# Side-chain edits in a minibinder against citrate lyase ligase

The surface covered by the binder consisted mainly of β-strands, which presented aromatic and aliphatic side chains beside several largely polar loop residues. It belonged to the N-acetyltransferase domain of *Escherichia coli* [citrate [pro-3S]-lyase] ligase. The 76-residue minibinder met it with helix 2, helix 3 and the loop between them.

Target sequence: MFGNDIFTRVKRSENKKMAEIAQFLHENDLSVDTTVEVFITVTRDEKLIACGGIAGNIIKCVAISESVRGEGLALTLATELINLAYERHSTHLFIYTKTEYEALFRQCGFSTLTSVPGVMVLMENSAT

Starting binder sequence: DKEKFKRIKKRFEKAIEDVKKGFKDGKLSKDLTKGLINMLNKLIKFLDKYEKGESNYTLDNFEDLVDGFLIEYKIL

Modelled complex:
Amino acid sequence: MFGNDIFTRVKRSENKKMAEIAQFLHENDLSVDTTVEVFITVTRDEKLIACGGIAGNIIKCVAISESVRGEGLALTLATELINLAYERHSTHLFIYTKTEYEALFRQCGFSTLTSVPGVMVLMENSAT
Amino acid sequence: DKEKFKRIKKRFEKAIEDVKKGFKDGKLSKDLTKGLINMLNKLIKFLDKYEKGESNYTLDNFEDLVDGFLIEYKIL
């Protein structure tokens, strides 16, 4: 646990928590993907400040509150998502995320396959 | 598996049609539409390389990619 930050794994069946995730994603111009099997949420003082989801071998629905920008929190969330994806699926992973998170996942060993400039990127962890 | 390959390719092609419809319906800007179609066309080129035996991706990878793409369309 990093200071007051609590990292929680949330299944789609947890309706109250999923409603909070959906609202948080909406505030970040994202929607909850119905194929996402599990989310990781980060709460600070009982407030949702970051999240990300896993659908098969794809990391998606990544959002981090502007008020808590910091490479420590974002990198920890990214690492936890990657580790959870490895636990559940193959080691060949893909990421659909906002352009602003491209550098974060590049730090994690992902490279860009294609992008919609200023909007989103599709990345993969390279076999090379 | 020829049948799975054909299904997946058809799903990518349908995604392109849905993006075009989203533009015509006023849900997507012109620049976003072009970007999304370009992304989907690039993924179809990767899928074609799979058919030629030139890809490191599996059919399951491509199926997951088209599924993952569909939600990005819904964002707008």
């Amino acid at each position: 646990m990093f200071g007051n930050d609590i990292f929680t794994r949330v299944k789609r069946s947890e309706n109250k928590k999923m409603a909070e995730i959906a609202q948080f994603l909406h505030e970040n111009d994202l929607s909850v993907d119905t194929t996402v099997e599990v989310f990781i949420t980060v709460t600070r003082d009982e407030k949702l400040i970051a999240c990300g989801g896993i659908a098969g071998n794809i990391i998606k629905c990544v959002a981090i509150s502007e008020s808590v920008r910091g490479e420590g929190l974002a990198l920890t969330l990214a690492t936890e998502l990657i580790n959870l994806a490895y636990e559940r699926h193959s080691t060949h992973l893909f990421i659909y995320t906002k352009t602003e998170y491209e550098a974060l996942f590049r730090q994690c060993g992902f490279s860009t396959l294609t992008s919609v400039p200023g909007v989103m990127v599709l990345m993969e962890n390279s076999a090379t | 598996d020829k049948e799975k390959f054909k299904r997946i390719k058809k799903r990518f092609e349908k995604a392109i049609e849905d993006v075009k419809k989203g533009f015509k319906d006023g849900k997507l800007s012109k620049d976003l539409t072009k970007g999304l179609i370009n992304m989907l066309n690039k993924l179809i080129k990767f899928l074609d390389k799979y058919e030629k035996g030139e890809s490191n991706y599996t059919l399951d990878n491509f199926e997951d990619l088209v599924d993952g793409f569909l939600i990005e369309y819904k964002i707008l």

Every structure and outcome described here was computed, and none was measured. Each mutant was made from and compared with the parent sequence, meaning the best design up to that point, and its edits were carried forward only where stated.

## 1. L65K and I71L

In binder helix 3, Leu65 lay against target Ile58 and Phe94 and made a backbone hydrogen bond to Tyr96, while Ile71 touched target Asp33. With both replaced, predicted affinity was lower. No reliable bound structure emerged. Burying a charged lysine among hydrophobic residues was a plausible cost, but neither edit was tested alone.

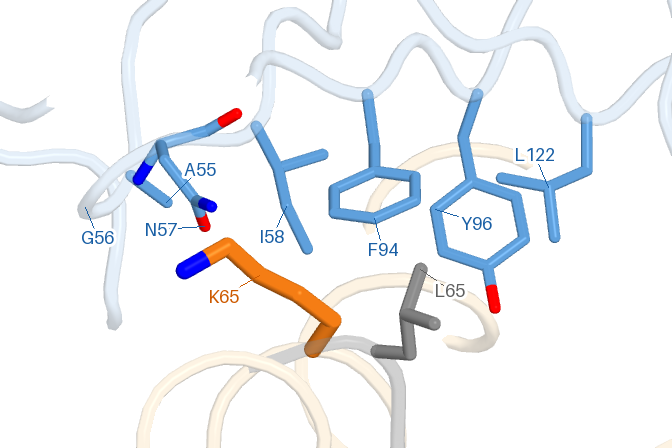
L65K laid onto the parent's pose near target Ile58, Phe94 and Tyr96, with the old side chain gray, the new one orange and target residues blue. The close-ups each come from a single predicted structure, whose polar contacts are dashed; only those that persist from model to model count as bonds in the text.

## 2. L32G

Leu32, in binder helix 2, only grazed target Val116 and Val119. Glycine here was predicted to be harmful, and the binder's placement became uncertain. Because glycine has no side chain and favors flexibility, it may have loosened the helix as well as removing a small contact.

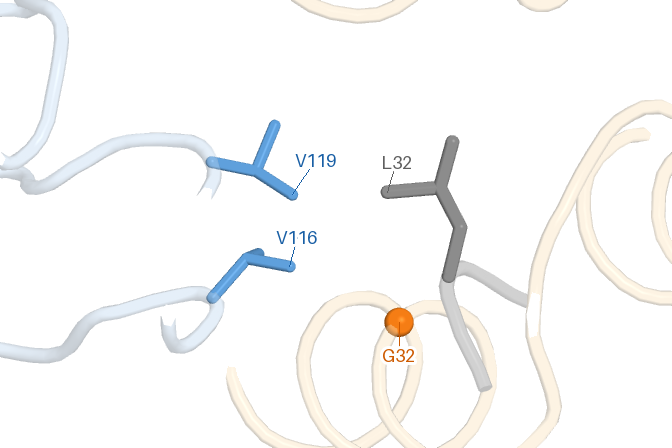
L32G beside target Val116 and Val119.

## 3. K42Y and I71H

Lys42 of binder helix 2 donated a hydrogen bond to the backbone of target Leu113, and binder Ile71 rested on target Asp33. Predicted binding was reduced in the double mutant, which could not be positioned with confidence. Loss of the lysine's bond may have contributed, although the histidine could also have mattered.

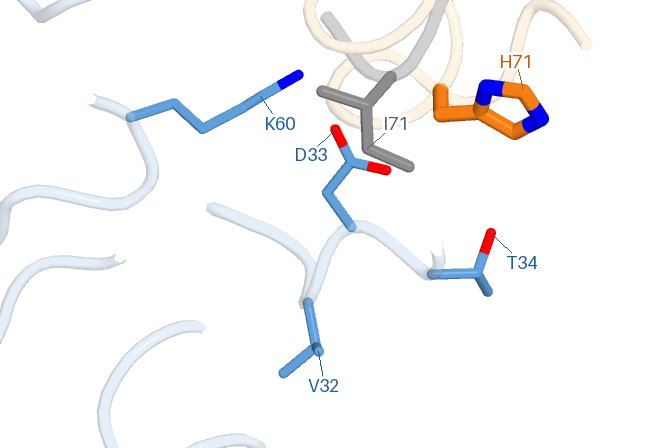
I71H laid onto the parent's pose, near target Asp33 and Lys60.

## 4. K42L

This edit changed only binder Lys42, the partner of the target Leu113 backbone. Predicted affinity was much lower, and no dependable complex was obtained. Leucine's side chain cannot donate a hydrogen bond, so this strand probably favored the long reach and amino group of lysine.

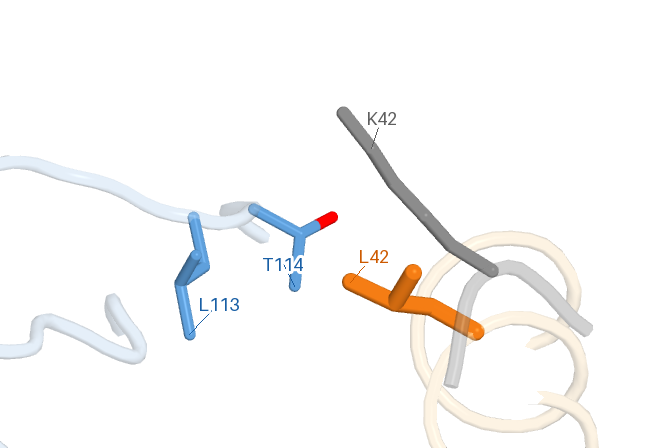
K42L beside target Leu113 and Thr114.

## 5. L65F and F69Y

Binder Leu65 sat against target Ile58 and Phe94, and one helical turn away, Phe69 leaned on target Tyr96. The modelled interface deteriorated when both were enlarged, leaving the binding geometry unresolved. A ring at position 65 may have crowded the strands, or the added hydroxyl at 69 may have lacked a partner.

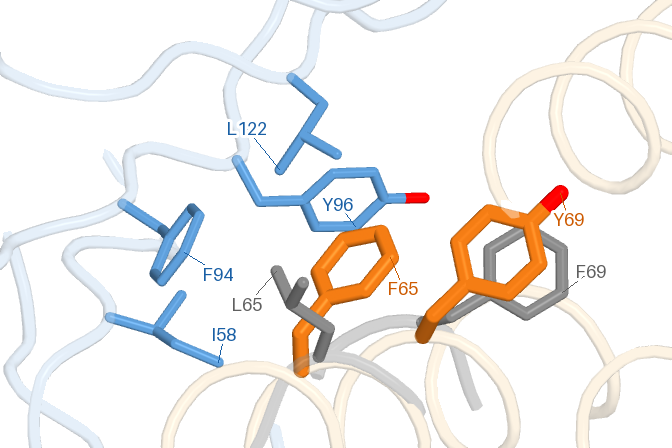
L65F and F69Y with target Ile58, Phe94, Tyr96 and Leu122.

## 6. L65Y

Tyrosine replaced binder Leu65 over target Ile58 and Phe94. This single edit was predicted to be very harmful. No trustworthy pose remained to inspect, but a large ring with a polar tip probably fitted poorly into a space that had held a compact aliphatic group.

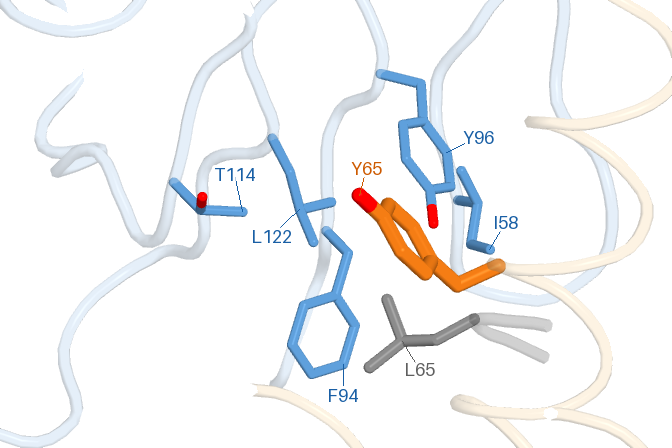
L65Y laid onto the parent's pose, among target Ile58, Phe94, Tyr96 and Leu122.

## 7. M39N

Met39 extended from binder helix 2 across target Thr114, Ser115 and Met120. With asparagine there, predicted binding was greatly reduced, and the mutant found no convincing position. The shorter, polar side chain presumably could not reproduce methionine's flexible, nonpolar packing.

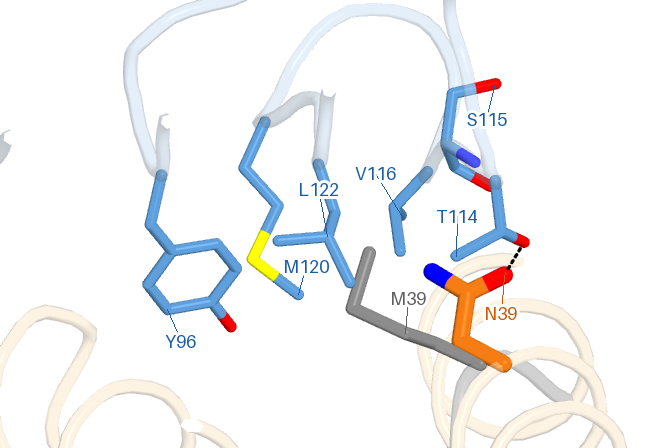
M39N near target Thr114, Ser115 and Met120.

## 8. N61M

Asn61, in binder helix 3, touched target Phe94. Methionine gave a much higher predicted affinity, and this mutant became the parent sequence. Met61 covered both His92 and Phe94 of the target, while binder Asp64 gained a hydrogen bond to the backbone of target Asn57. A pliable, nonpolar chain probably suited the two rings better than a short amide did.

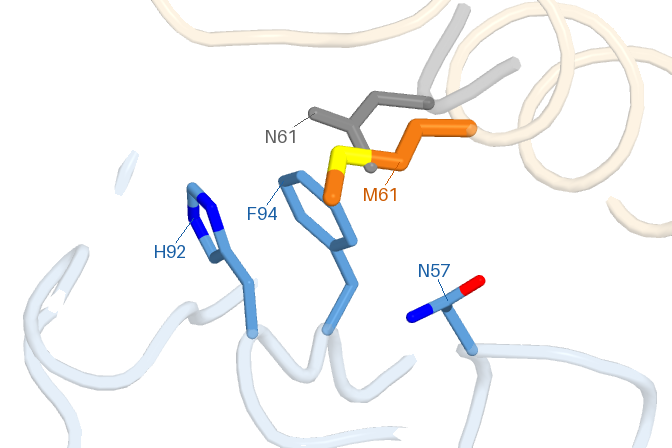
N61M with target Asn57, His92 and Phe94.

## 9. Y57M and Y73L

Tyr57, in the binder's loop, contacted target His92 and Phe94 and hydrogen-bonded to Glu124. Binder Tyr73 lay against target Leu30 and Met120. Replacing both made the modelled interface deteriorate sharply, with no reliable pose. The loss of broad ring surfaces and a hydrogen bond was a likely cause, though each edit's share was unknown.

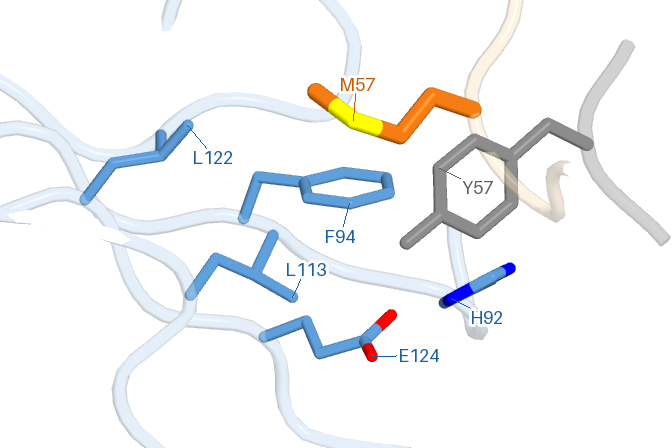
Y57M near target His92, Phe94 and Glu124.

## 10. I71T

In the parent sequence, Ile71 touched target Asp33 and made a backbone hydrogen bond to Ser31. Predicted binding was essentially unchanged by threonine, and the edit was not kept. Thr71 only brushed target Ser31, while binder Tyr73 gained contact with target Lys98. The isoleucine's contacts apparently mattered little or were compensated.

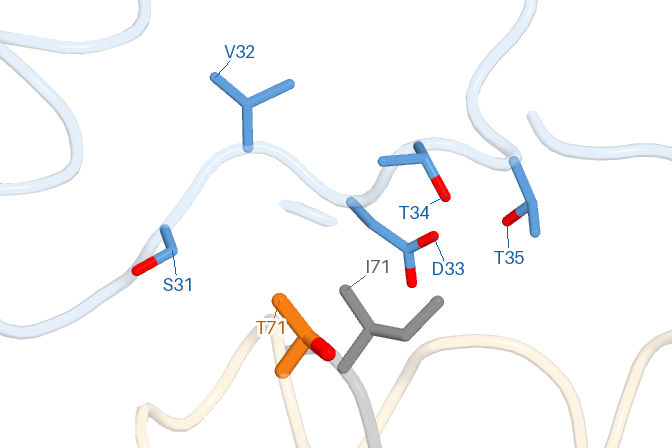
I71T beside target Ser31 and Asp33.

## 11. I75R

Ile75, near the end of binder helix 3, had no persistent contact with the target. Arginine was predicted to be harmless but offered no clear gain, so the parent sequence stayed. Arg75 reached target Leu30 and hydrogen-bonded to the backbone of Ser31. Competition from water may have limited that bond's value.

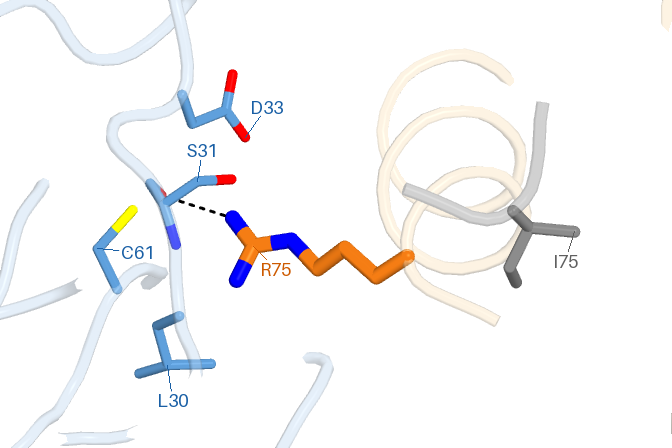
I75R near target Leu30 and Ser31.

## 12. E72L

From binder helix 3, Glu72 made glancing contacts with target Leu30, Ser31, Lys60, Cys61 and Tyr96. Predicted affinity stayed about level with leucine, which was not retained. Leu72 settled against target Tyr96 and Met120, and the contacts did not explain why this packing brought no benefit.

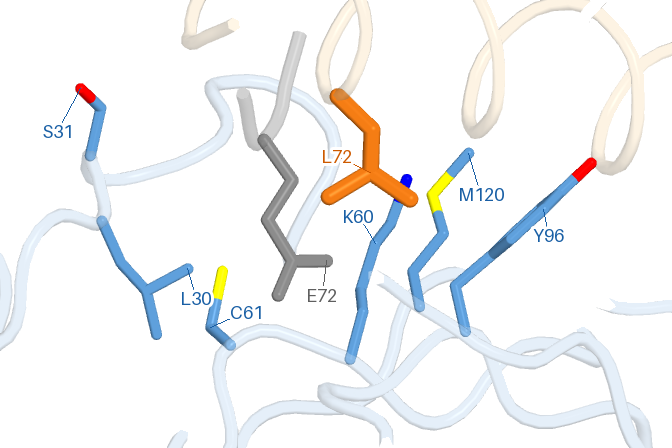
E72L among target Leu30, Lys60, Tyr96 and Met120.

## 13. F46K

Phe46 of binder helix 2 rested on target Leu113. Lysine improved predicted binding, and F46K joined N61M in the parent sequence. Lys46 still touched Leu113, while binder Met39 gained contact with target Tyr96, and binder Met61 with target Asn57. Lysine's hydrocarbon stem may have preserved the packing while its charged tip suited the surrounding water.

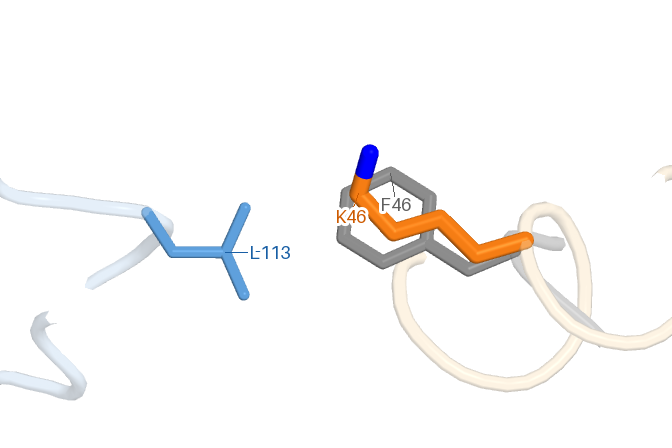
F46K beside target Leu113.

## 14. F69R

Binder Phe69 now lay against target Tyr96 and Met120. Predicted affinity was lower with arginine. Arg69 kept only the Tyr96 contact, and packing shifted elsewhere: binder Leu36, Leu65 and Asp67 gained contacts, whereas Met39, Met61 and Ile71 lost some. A charged group was probably a poorer match than a phenyl ring for this largely nonpolar patch.

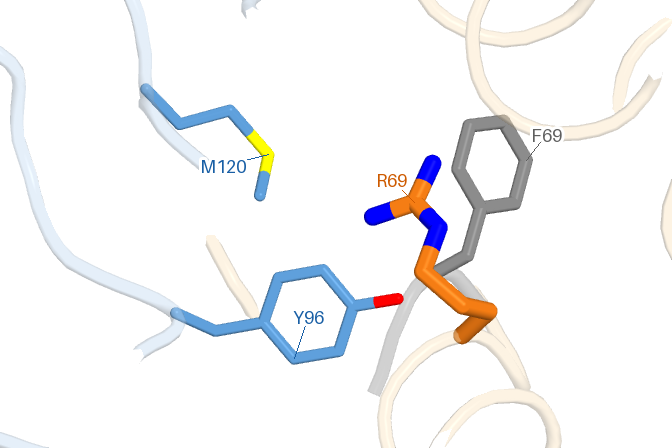
F69R with target Tyr96 and Met120.

## 15. L65I and I75R

Binder Leu65 contacted target Phe94 and Leu122 and made its backbone bond to Tyr96, while Ile75 skimmed target Leu30. Together the edits were predicted to be helpful, and both entered the parent sequence. Ile65 kept the Phe94 and Tyr96 interactions but not the one with Leu122, and Arg75 lay against Leu30. Binder Leu76 gained contact with target Val119, while binder Met39 lost its contact with Tyr96.

The earlier neutrality of I75R suggested a role for isoleucine's shape or for the combination, but that test had used a different parent sequence.

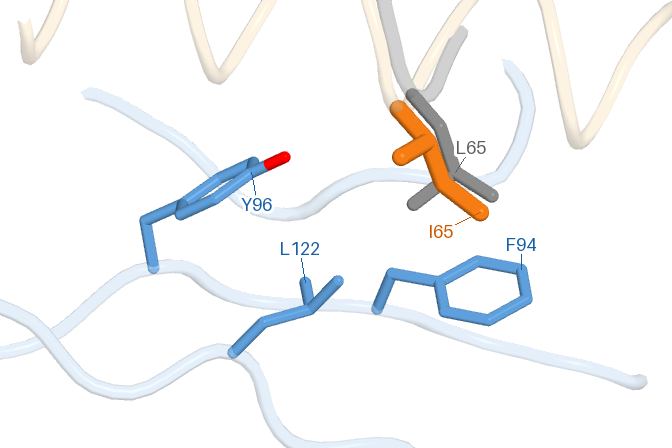
L65I with target Phe94, Tyr96 and Leu122.

## 16. M61Y

Binder Met61 spanned target Asn57, His92 and Phe94. The modelled interface deteriorated with tyrosine, so methionine stayed. Tyr61 touched the same residues, and binder Asp64 gained a hydrogen bond to target Asn57, so the contacts did not explain the decline. The rigid ring may have adapted less well than methionine.

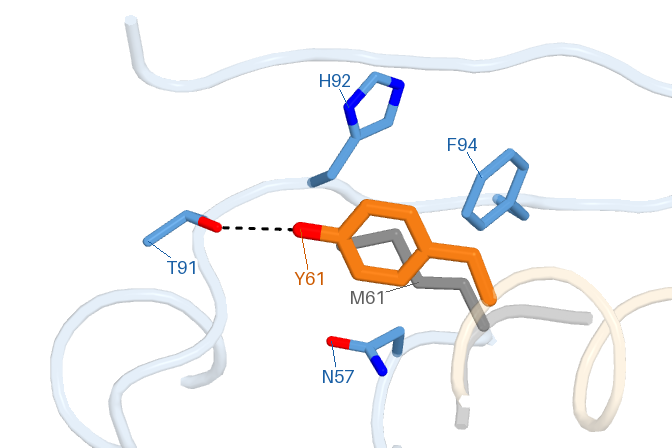
M61Y near target Asn57, His92 and Phe94.

## The best design and what the target favored

The best design was mutant 15, which carried F46K, N61M, L65I and I75R. Its predicted binding was greatly improved over the start, and its interface was modelled with confidence.

Final binder sequence: DKEKFKRIKKRFEKAIEDVKKGFKDGKLSKDLTKGLINMLNKLIKKLDKYEKGESNYTLDMFEDIVDGFLIEYKRL

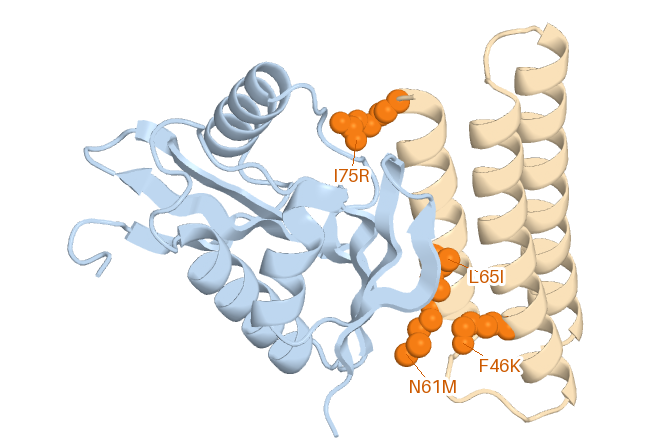
The whole final complex, with the target pale blue, the binder pale orange and side chains that differ from the start as orange spheres.

The predictions favored well-fitted nonpolar side chains over target His92, Phe94, Tyr96 and Met120. In the binder, this meant flexible methionines at 39 and 61, a branched aliphatic residue at 65 and phenylalanine at 69. Binder Tyr57 added ring packing and a hydrogen bond to target Glu124, although it was never edited alone.

Near target Leu113, the predictions favored lysine at binder positions 42 and 46, even though Lys42 was not among the final design's main contacts. Leucine was preferred to glycine at binder position 32. Positions 71, 72 and 75 tolerated the single edits tried, and extra contacts there did not by themselves raise predicted affinity.

The binder choices to avoid, according to the predictions, were glycine at 32, a short amide at 39 or 61, leucine at 42, tyrosine at 61 or 65, and arginine at 69. Paired edits also cast doubt on lysine or phenylalanine at 65, tyrosine at 42, and the joint removal of Tyr57 and Tyr73.